Fitting a nanobody to a DUF6922 protein

An arginine on one helix of this target meets a nanobody in several ways at once: it forms a hydrogen bond with a tyrosine, lies against a phenylalanine and pairs its charge with a glutamate. The target is a DUF6922 domain-containing protein from Bacteroidota, and the sequence may cover just one domain. Every structure and binding effect described here is a computational prediction, with no experimental measurement behind it.

The target sequence: MHKGSHFIRSINPHLFWDVDISRLDAFRSRRLVIERVFSLGNTDEIRRVLKFYGKEEIIHILTNLNYLDKKTLNFAATLLHVPKEKFKCTIRKQSTPPHWDY

The starting nanobody: QVQLVETGGGLVQAGGSLRLSCAASGNISEIDLMGWYRQAPGKQRELVAAILSDGITDYADSVQGRFTISRDNAKNAVYLQMNSLTPEDTAVYFCNAFIIYTGDFWDLDEYWGQGTQVTVSS

Co-folded model of the target and the binder:
């Protein structure tokens, strides 16, 4: 069993309700894995993804996401020593309001 | 290198309290994430509580409301106040520290203490 397969199986499968976890690949699916763990995982799961992927890759992926909720953004910015202004999700077009409510 | 030393474990009766302490020593930068894990016989090590350098906390559901984690950043120390203890809390408790380096040369380091036994008798 590859280290990536062992790593994927060590994550709470409830985080990946919409996919067959046996088809997740730690490398090819890394954006999905990192996003879900930081958004929905506990600090142990966040610690595990940090150890597996490393600081640079996690910062790269998180800062390039179009959306992160406020709690996840604050946590990630503090933990990773990255100013919130570096996250793409904080950069919105000033003249492009939401077209729809709710 | 960083060394973590746990203190405060012991034997206590159900309903009692203990306070665990963990101090980091060595040539260290500020520690980003500190926490407590526990491992009961025959079980996997599990998160109990964690605290970020700015005070944000995370607790396992089984200890929420009974345990309180806190830290002293100047001392690189973390504490776990454990109230309303039950026999199910019996385990070896491990301190964990996570350092995320600024810059490109090193990515991160993780350290574990040797553990301290907590035994809760009925």
């Amino acid at each position: 069993m590859h280290k990536g397969s062992h790593f994927i199986r060590s994550i709470n499968p409830h985080l990946f309700w919409d996919v067959d976890i046996s088809r997740l690949d730690a490398f090819r699916s890394r954006r999905l894995v990192i996003e879900r763990v930081f958004s929905l995982g506990n600090t142990d799961e966040i610690r595990r993804v940090l150890k597996f992927y490393g600081k640079e890759e996690i910062i790269h992926i998180l800062t390039n996401l179009n959306y992160l909720d406020k709690k996840t953004l604050n946590f990630a910015a503090t933990l990773l020593h990255v100013p919130k202004e570096k996250f793409k999700c904080t950069i919105r077009k000033q003249s492009t309001p939401p077209h729809w409510d709710y | 290198q960083v060394q973590l030393v746990e203190t405060g474990g012991g034997l206590v009766q159900a309903g009692g309290s203990l306070r665990l302490s963990c101090a980091a020593s060595g040539n260290i930068s500020e520690i980003d994430l500190m926490g407590w894990y526990r491992q009961a016989p025959g079980k996997q090590r599990e998160l109990v509580a964690a605290i970020l350098s700015d005070g944000i906390t995370d607790y396992a559901d089984s200890v929420q409301g009974r345990f309180t984690i806190s830290r002293d950043n100047a001392k690189n120390a973390v504490y776990l106040q454990m109230n309303s203890l039950t026999p199910e809390d019996t385990a070896v408790y491990f301190c964990n520290a996570f350092i995320i380096y600024t810059g490109d040369f090193w990515d991160l380091d993780e350290y574990w203490g040797q553990g301290t036994q907590v035994t809760v008798s009925s």

Residues are numbered sequentially along each chain, without an antibody numbering scheme. The arginine is target R47, and its nanobody partners are Y37 in the framework and F98 and E110 in CDR3. The rest of CDR3 reaches target L50, K51, K55, L79 and H81. CDR2 covers target T43, F75, T78 and L79, while D32 in CDR1 hydrogen bonds to target H81. Each mutant changes the nanobody and is compared with the best design so far, initially this one.

D54Y+L108F is expected to be a much weaker binder than the starting design. D54 in CDR2 normally rests against target T78, and L108 in CDR3 against target L50. With aromatic rings at both positions, the model cannot place the nanobody reliably. The extra bulk may be hard to accommodate, but either change could be responsible.

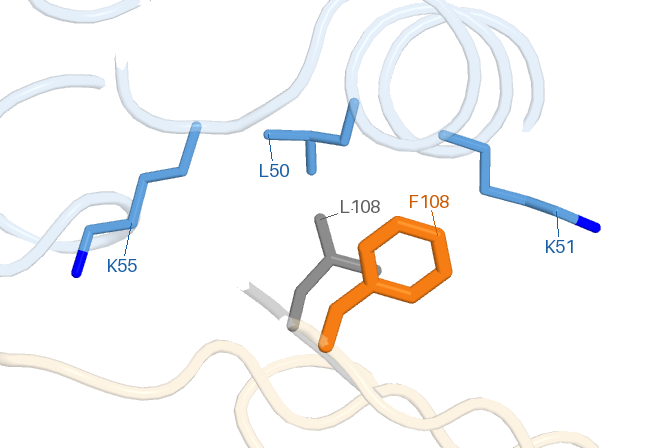
L108F beside target L50, K51 and K55, with the old side chain in gray, the new one in orange and target residues in blue. In every panel, a dashed line is a polar contact in that particular model; the description keeps to bonds found in a majority of the models.

E110D is predicted to be strongly deleterious. The glutamate lies against target R47 and K51 and forms salt bridges with them. Aspartate keeps the negative charge but is one methylene shorter, and no dependable complex emerges. In this setting, the shorter side chain may struggle to reach its partners.

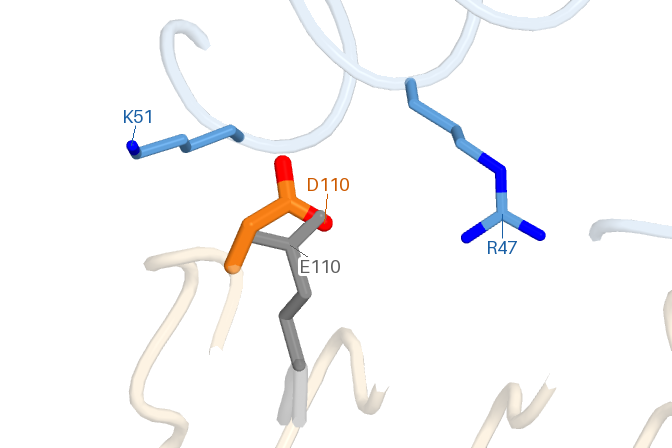
E110D with target R47 and K51.

I99R, in CDR3, scores below the starting design. Neither isoleucine nor arginine makes a lasting contact with the target here, so the contacts do not explain the drop. An indirect effect on the loop's shape or charge is possible.

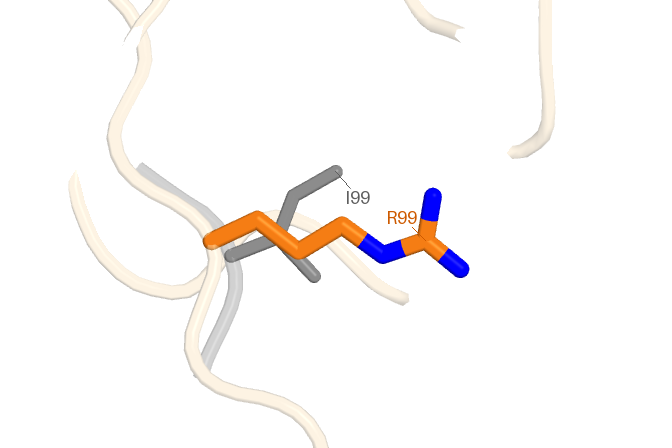
I99R, with no target residue near enough to be drawn.

With L52Y, the nanobody is less likely to bind, by the model. L52 in CDR2 sits against target F75, T78 and L79, a largely nonpolar patch that suits leucine. Tyrosine brings a larger, stiffer side chain with a polar tip, and the mutant's placement is uncertain. The ring may simply fit the patch poorly.

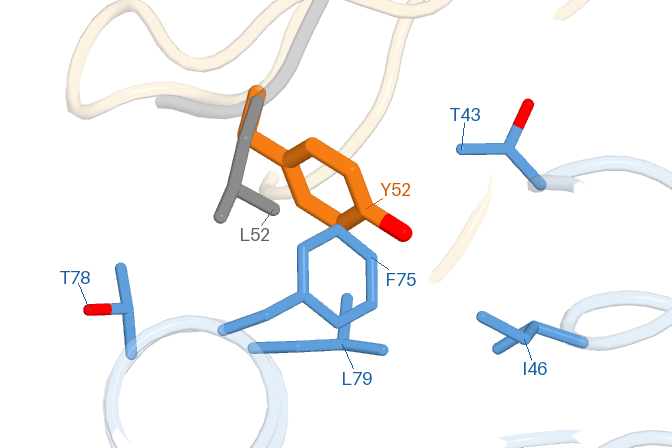
L52Y laid onto the earlier design's pose, near target T43, I46, F75, T78 and L79.

S53T+W106D is computed to be favorable, and it becomes the best design so far. Position 53 in CDR2 only grazes target T78, whether it holds serine or threonine. The visible difference is in CDR3, where W106 only brushes target K55 but D106 settles against K55 and E56 and hydrogen bonds to the E56 backbone. That bond may outweigh the repulsion from the nearby acidic side chain of E56, although this pair of changes cannot tell us which one earns the gain.

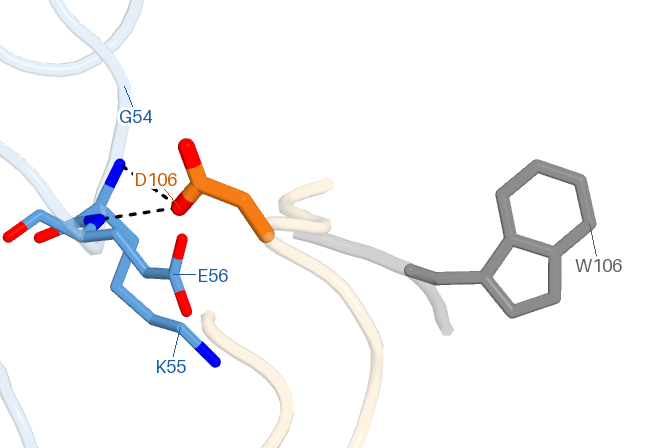
W106D near target G54, K55 and E56, with the old binder laid onto the new pose.

L52Q+T53S scores far below that design. Glutamine at 52 keeps the contact with target F75 but loses T78 and L79, and the restored serine at 53 has no steady partner. Elsewhere, nanobody L33 picks up target L79, while nanobody D32 stops resting against target H81. A polar amide is probably a poor cover for the patch under L52, though the reversal at 53 may contribute.

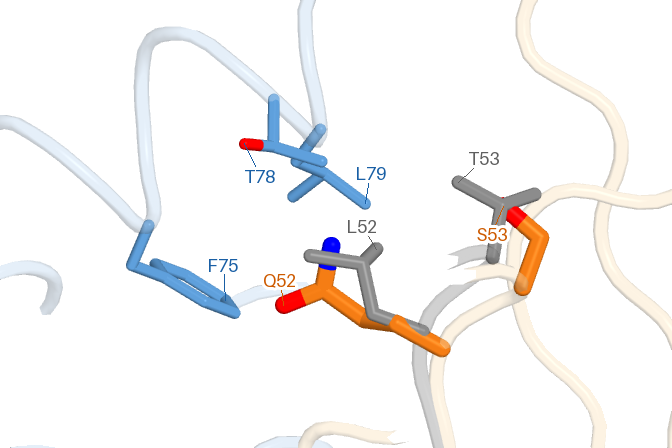
L52Q and T53S beside target F75, T78 and L79.

D54N+F98Q is expected to be a weaker binder. In the best design so far, D54 hydrogen bonds to target T78, and F98 lies across target R47, L50 and K51, where its ring can meet both the leucine and the carbon chains of the basic residues. The mutant docks differently: Q98 hydrogen bonds to the backbone of target R28, and N54 is only in light contact with target Y53 and E57. The new hydrogen bond belongs to another arrangement and says little about the original site.

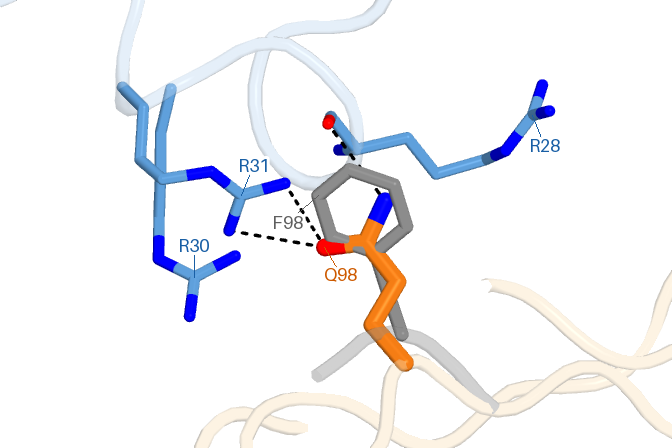
F98Q near target R28, R30 and R31, with the old binder laid onto the new pose.

D54N on its own is also computed to be unfavorable. Asparagine keeps both the contact and the hydrogen bond with target T78, and nanobody G103 even gains a backbone hydrogen bond to target K55. These contacts do not account for the result, though the lost negative charge may matter. Since this mutant stays at the original site, the previous one's relocation probably involves F98Q.

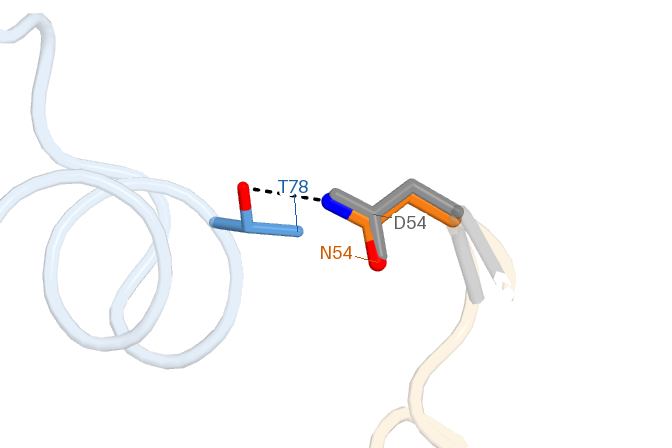
D54N next to target T78.

A50Q+D106Y is much less likely to bind, by the model. A50 in CDR2 sets a small methyl group against target T43, and D106 holds the backbone of target E56. Both replacements are larger, and the prediction settles on no clear binding mode. Crowding at T43 and loss of the aspartate's bond are both plausible causes.

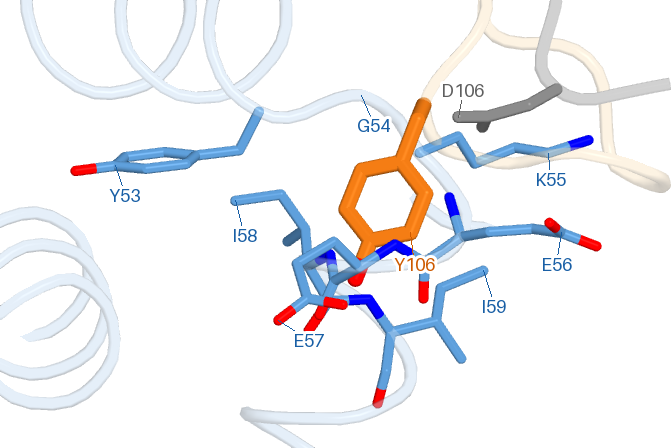
D106Y laid onto the earlier design's pose, beside the target stretch from Y53 to I59.

For I100Q, the predicted effect is strongly deleterious. I100 in CDR3 nestles among target K55, L79 and H81, and its backbone hydrogen bonds to H81. With glutamine there, the complex is no longer modelled with confidence. A flexible polar side chain likely substitutes badly for a compact hydrocarbon in this spot.

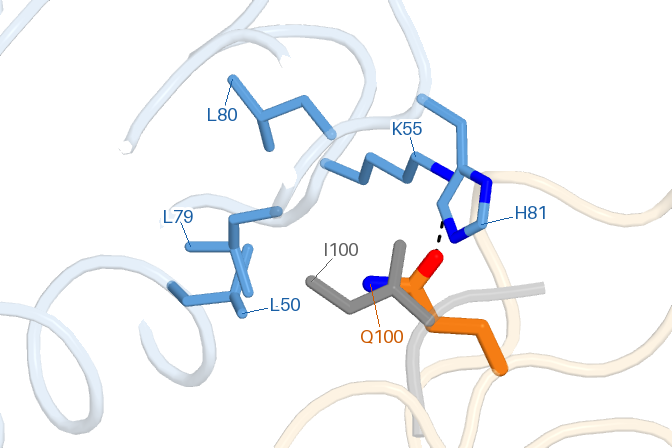
I100Q among target L50, K55, L79, L80 and H81.

I100L+D106F scores far below the best design so far, again without a trustworthy placement. Leucine is as nonpolar as isoleucine but branches farther from the backbone, which could alter the fit against target L79 and H81. Phenylalanine cannot make the side-chain hydrogen bond that aspartate offers target E56. Their separate effects are unknown.

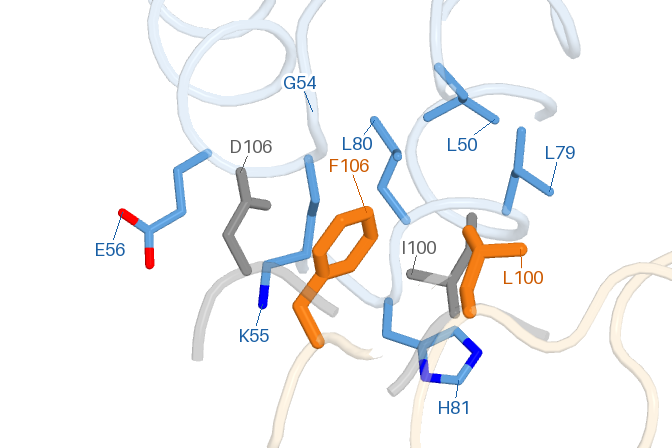
I100L and D106F with target L50, G54, K55, E56, L79, L80 and H81.

D106S is expected to be a weaker binder. Serine only skims target K55 and E56, and the hydrogen bond to the E56 backbone disappears. Removing the like-charge pairing with E56 evidently does not compensate. This single change supports the idea that aspartate does useful work at 106.

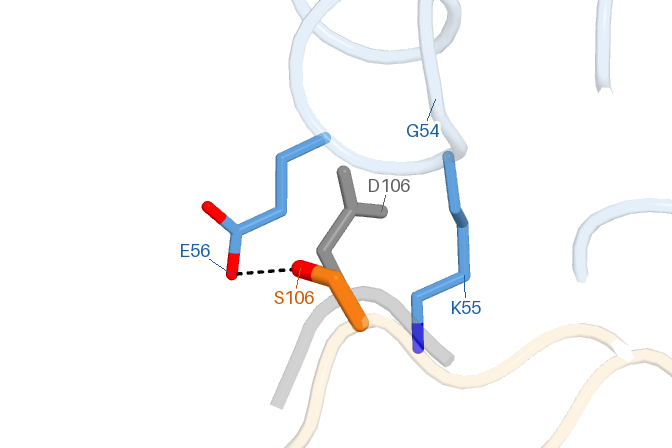
D106S beside target G54, K55 and E56.

D106E+D107I is computed to be highly unfavorable. Glutamate keeps the charge at 106 yet loses steady contact with the target, and isoleucine at 107 gives up the light touch that aspartate has on target K55. An acid at 106 is therefore not enough by itself. Its length may matter, or the change at 107 may reshape the loop.

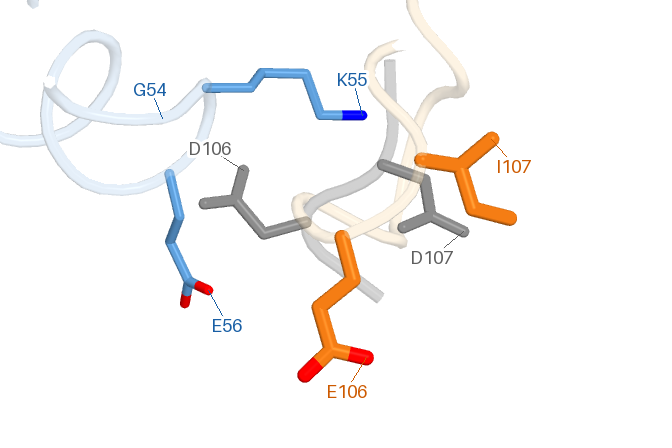
D106E and D107I near target G54, K55 and E56.

L52W leaves the nanobody far less likely to bind, by the model. Leucine's contacts with target F75, T78 and L79 give way to an uncertain docking. Tryptophan is amply hydrophobic, so taken with the tyrosine result, this suggests that the patch needs a particular size and shape as well as a nonpolar surface.

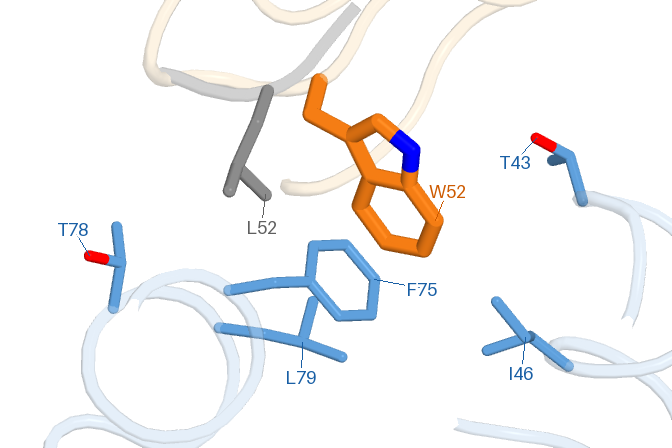
L52W laid onto the earlier design's pose, near target T43, I46, F75, T78 and L79.

F98R+I100L is predicted to be very deleterious. The nanobody shifts, so that R98 hydrogen bonds to the backbone of target K51 and F52 and touches target G54. L100 moves from isoleucine's place by target K55, L79 and H81 over to R47 and K51. A positive charge may be unwelcome where F98 lies between basic residues, but the leucine could also drive the shift.

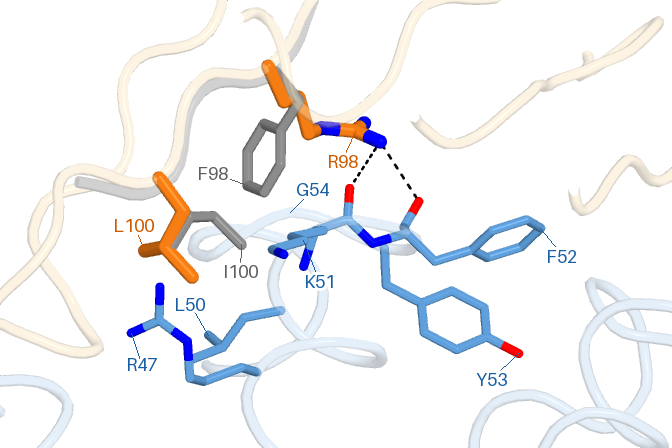
F98R and I100L near target R47, L50, K51, F52, Y53 and G54, with the old binder laid onto the new pose.

I100V is expected to be a stronger binder and takes over as the best design so far. Valine keeps the contacts with target K55, L79 and H81, along with the backbone hydrogen bond to H81, and adds target L80. It branches next to the backbone as isoleucine does but is one carbon smaller, which may let the loop sit closer. The gain comes even though nanobody D54 loses its hydrogen bond to target T78.

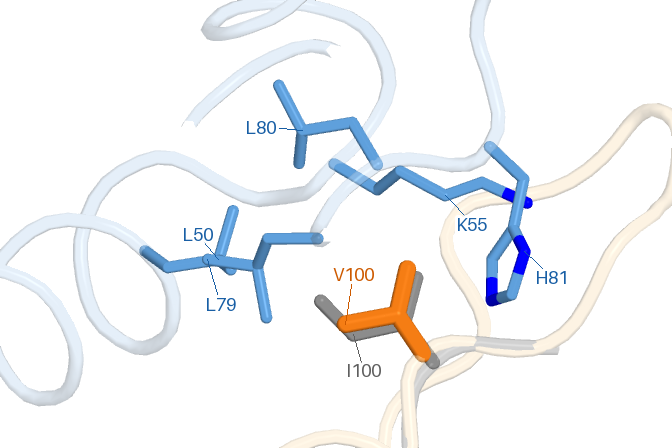
I100V among target L50, K55, L79, L80 and H81.

L108V+E110D scores above the V100 design, and both changes are carried forward. Position 108 trades its contact with target L50 for one with K51, while D110 keeps the salt bridges to target R47 and K51. Nanobody D106 gains a backbone hydrogen bond to target K55, and framework W112 comes to rest against R47. E110D alone fares very badly in the starting design, so its effect appears to depend on context. The smaller valine at 108 may bring the aspartate within reach, but the changes already made at 53, 100 and 106 could also be involved.

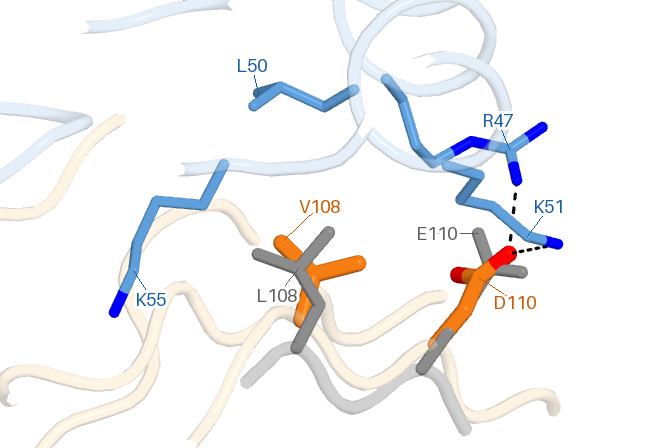
L108V and E110D with target R47, L50, K51 and K55.

L33Y, in CDR1, is computed to be strongly unfavorable. Leucine sits against target T43, whereas tyrosine makes only glancing contact with T43 and R47. Nanobody V108 gains target L50, but D54 loses target T78, V100 loses target L80, and G103 loses its backbone hydrogen bond to target K55. These scattered losses suggest that the larger ring nudges the whole interface out of alignment.

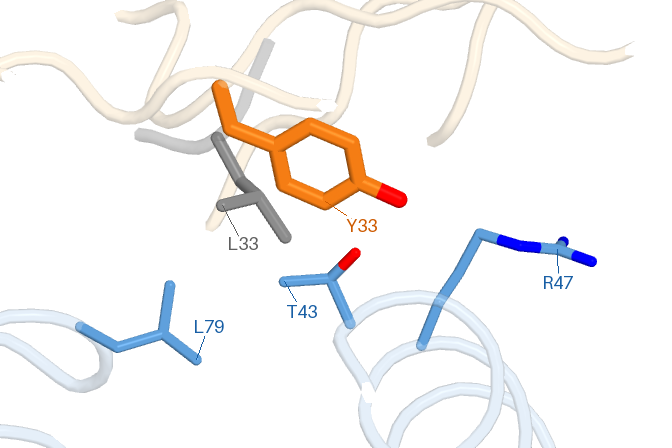
L33Y near target T43, R47 and L79.

The best design overall carries S53T+I100V+W106D+L108V+E110D. It is expected to be a much stronger binder than the starting design, and its interface is modelled with confidence.

The final nanobody: QVQLVETGGGLVQAGGSLRLSCAASGNISEIDLMGWYRQAPGKQRELVAAILTDGITDYADSVQGRFTISRDNAKNAVYLQMNSLTPEDTAVYFCNAFIVYTGDFDDVDDYWGQGTQVTVSS

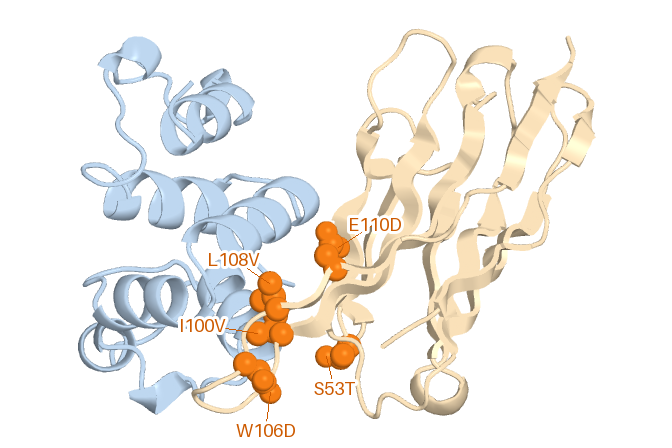
The whole final complex, with the target in pale blue, the nanobody in pale orange and the side chains that differ from the start as orange spheres.

The predictions favor a binder that meets target R47 and K51 with an acid at 110 and covers them, along with target L50, with phenylalanine at 98. Aspartate serves at 110 in the final setting, which includes valine at 108. The nonpolar surface around target L79 suits modest aliphatic side chains: leucine at 52 against F75, T78 and L79, and valine at 100 against L79, L80 and H81. Near target K55, the model favors aspartate at 106 in a CDR3 loop that makes backbone hydrogen bonds, and near target T78 it prefers aspartate to asparagine at 54. The nanobody's hydrogen bonds from D32 to target H81, Y37 to target D44 and R47, and D58 to target T43 appear in both the starting and final designs, though no mutant tests them directly.

The predictions argue against large aromatic rings at nanobody positions 33 and 52, glutamine at 100, arginine at 99 and serine at 106. Polar replacements at 52 and 98, and added bulk at 50, 54, 106 and 108, also look risky, although that evidence comes from paired changes. On the whole, the modelled site favors compact nonpolar side chains and well-placed acids, with the right side-chain length depending on the rest of the loop.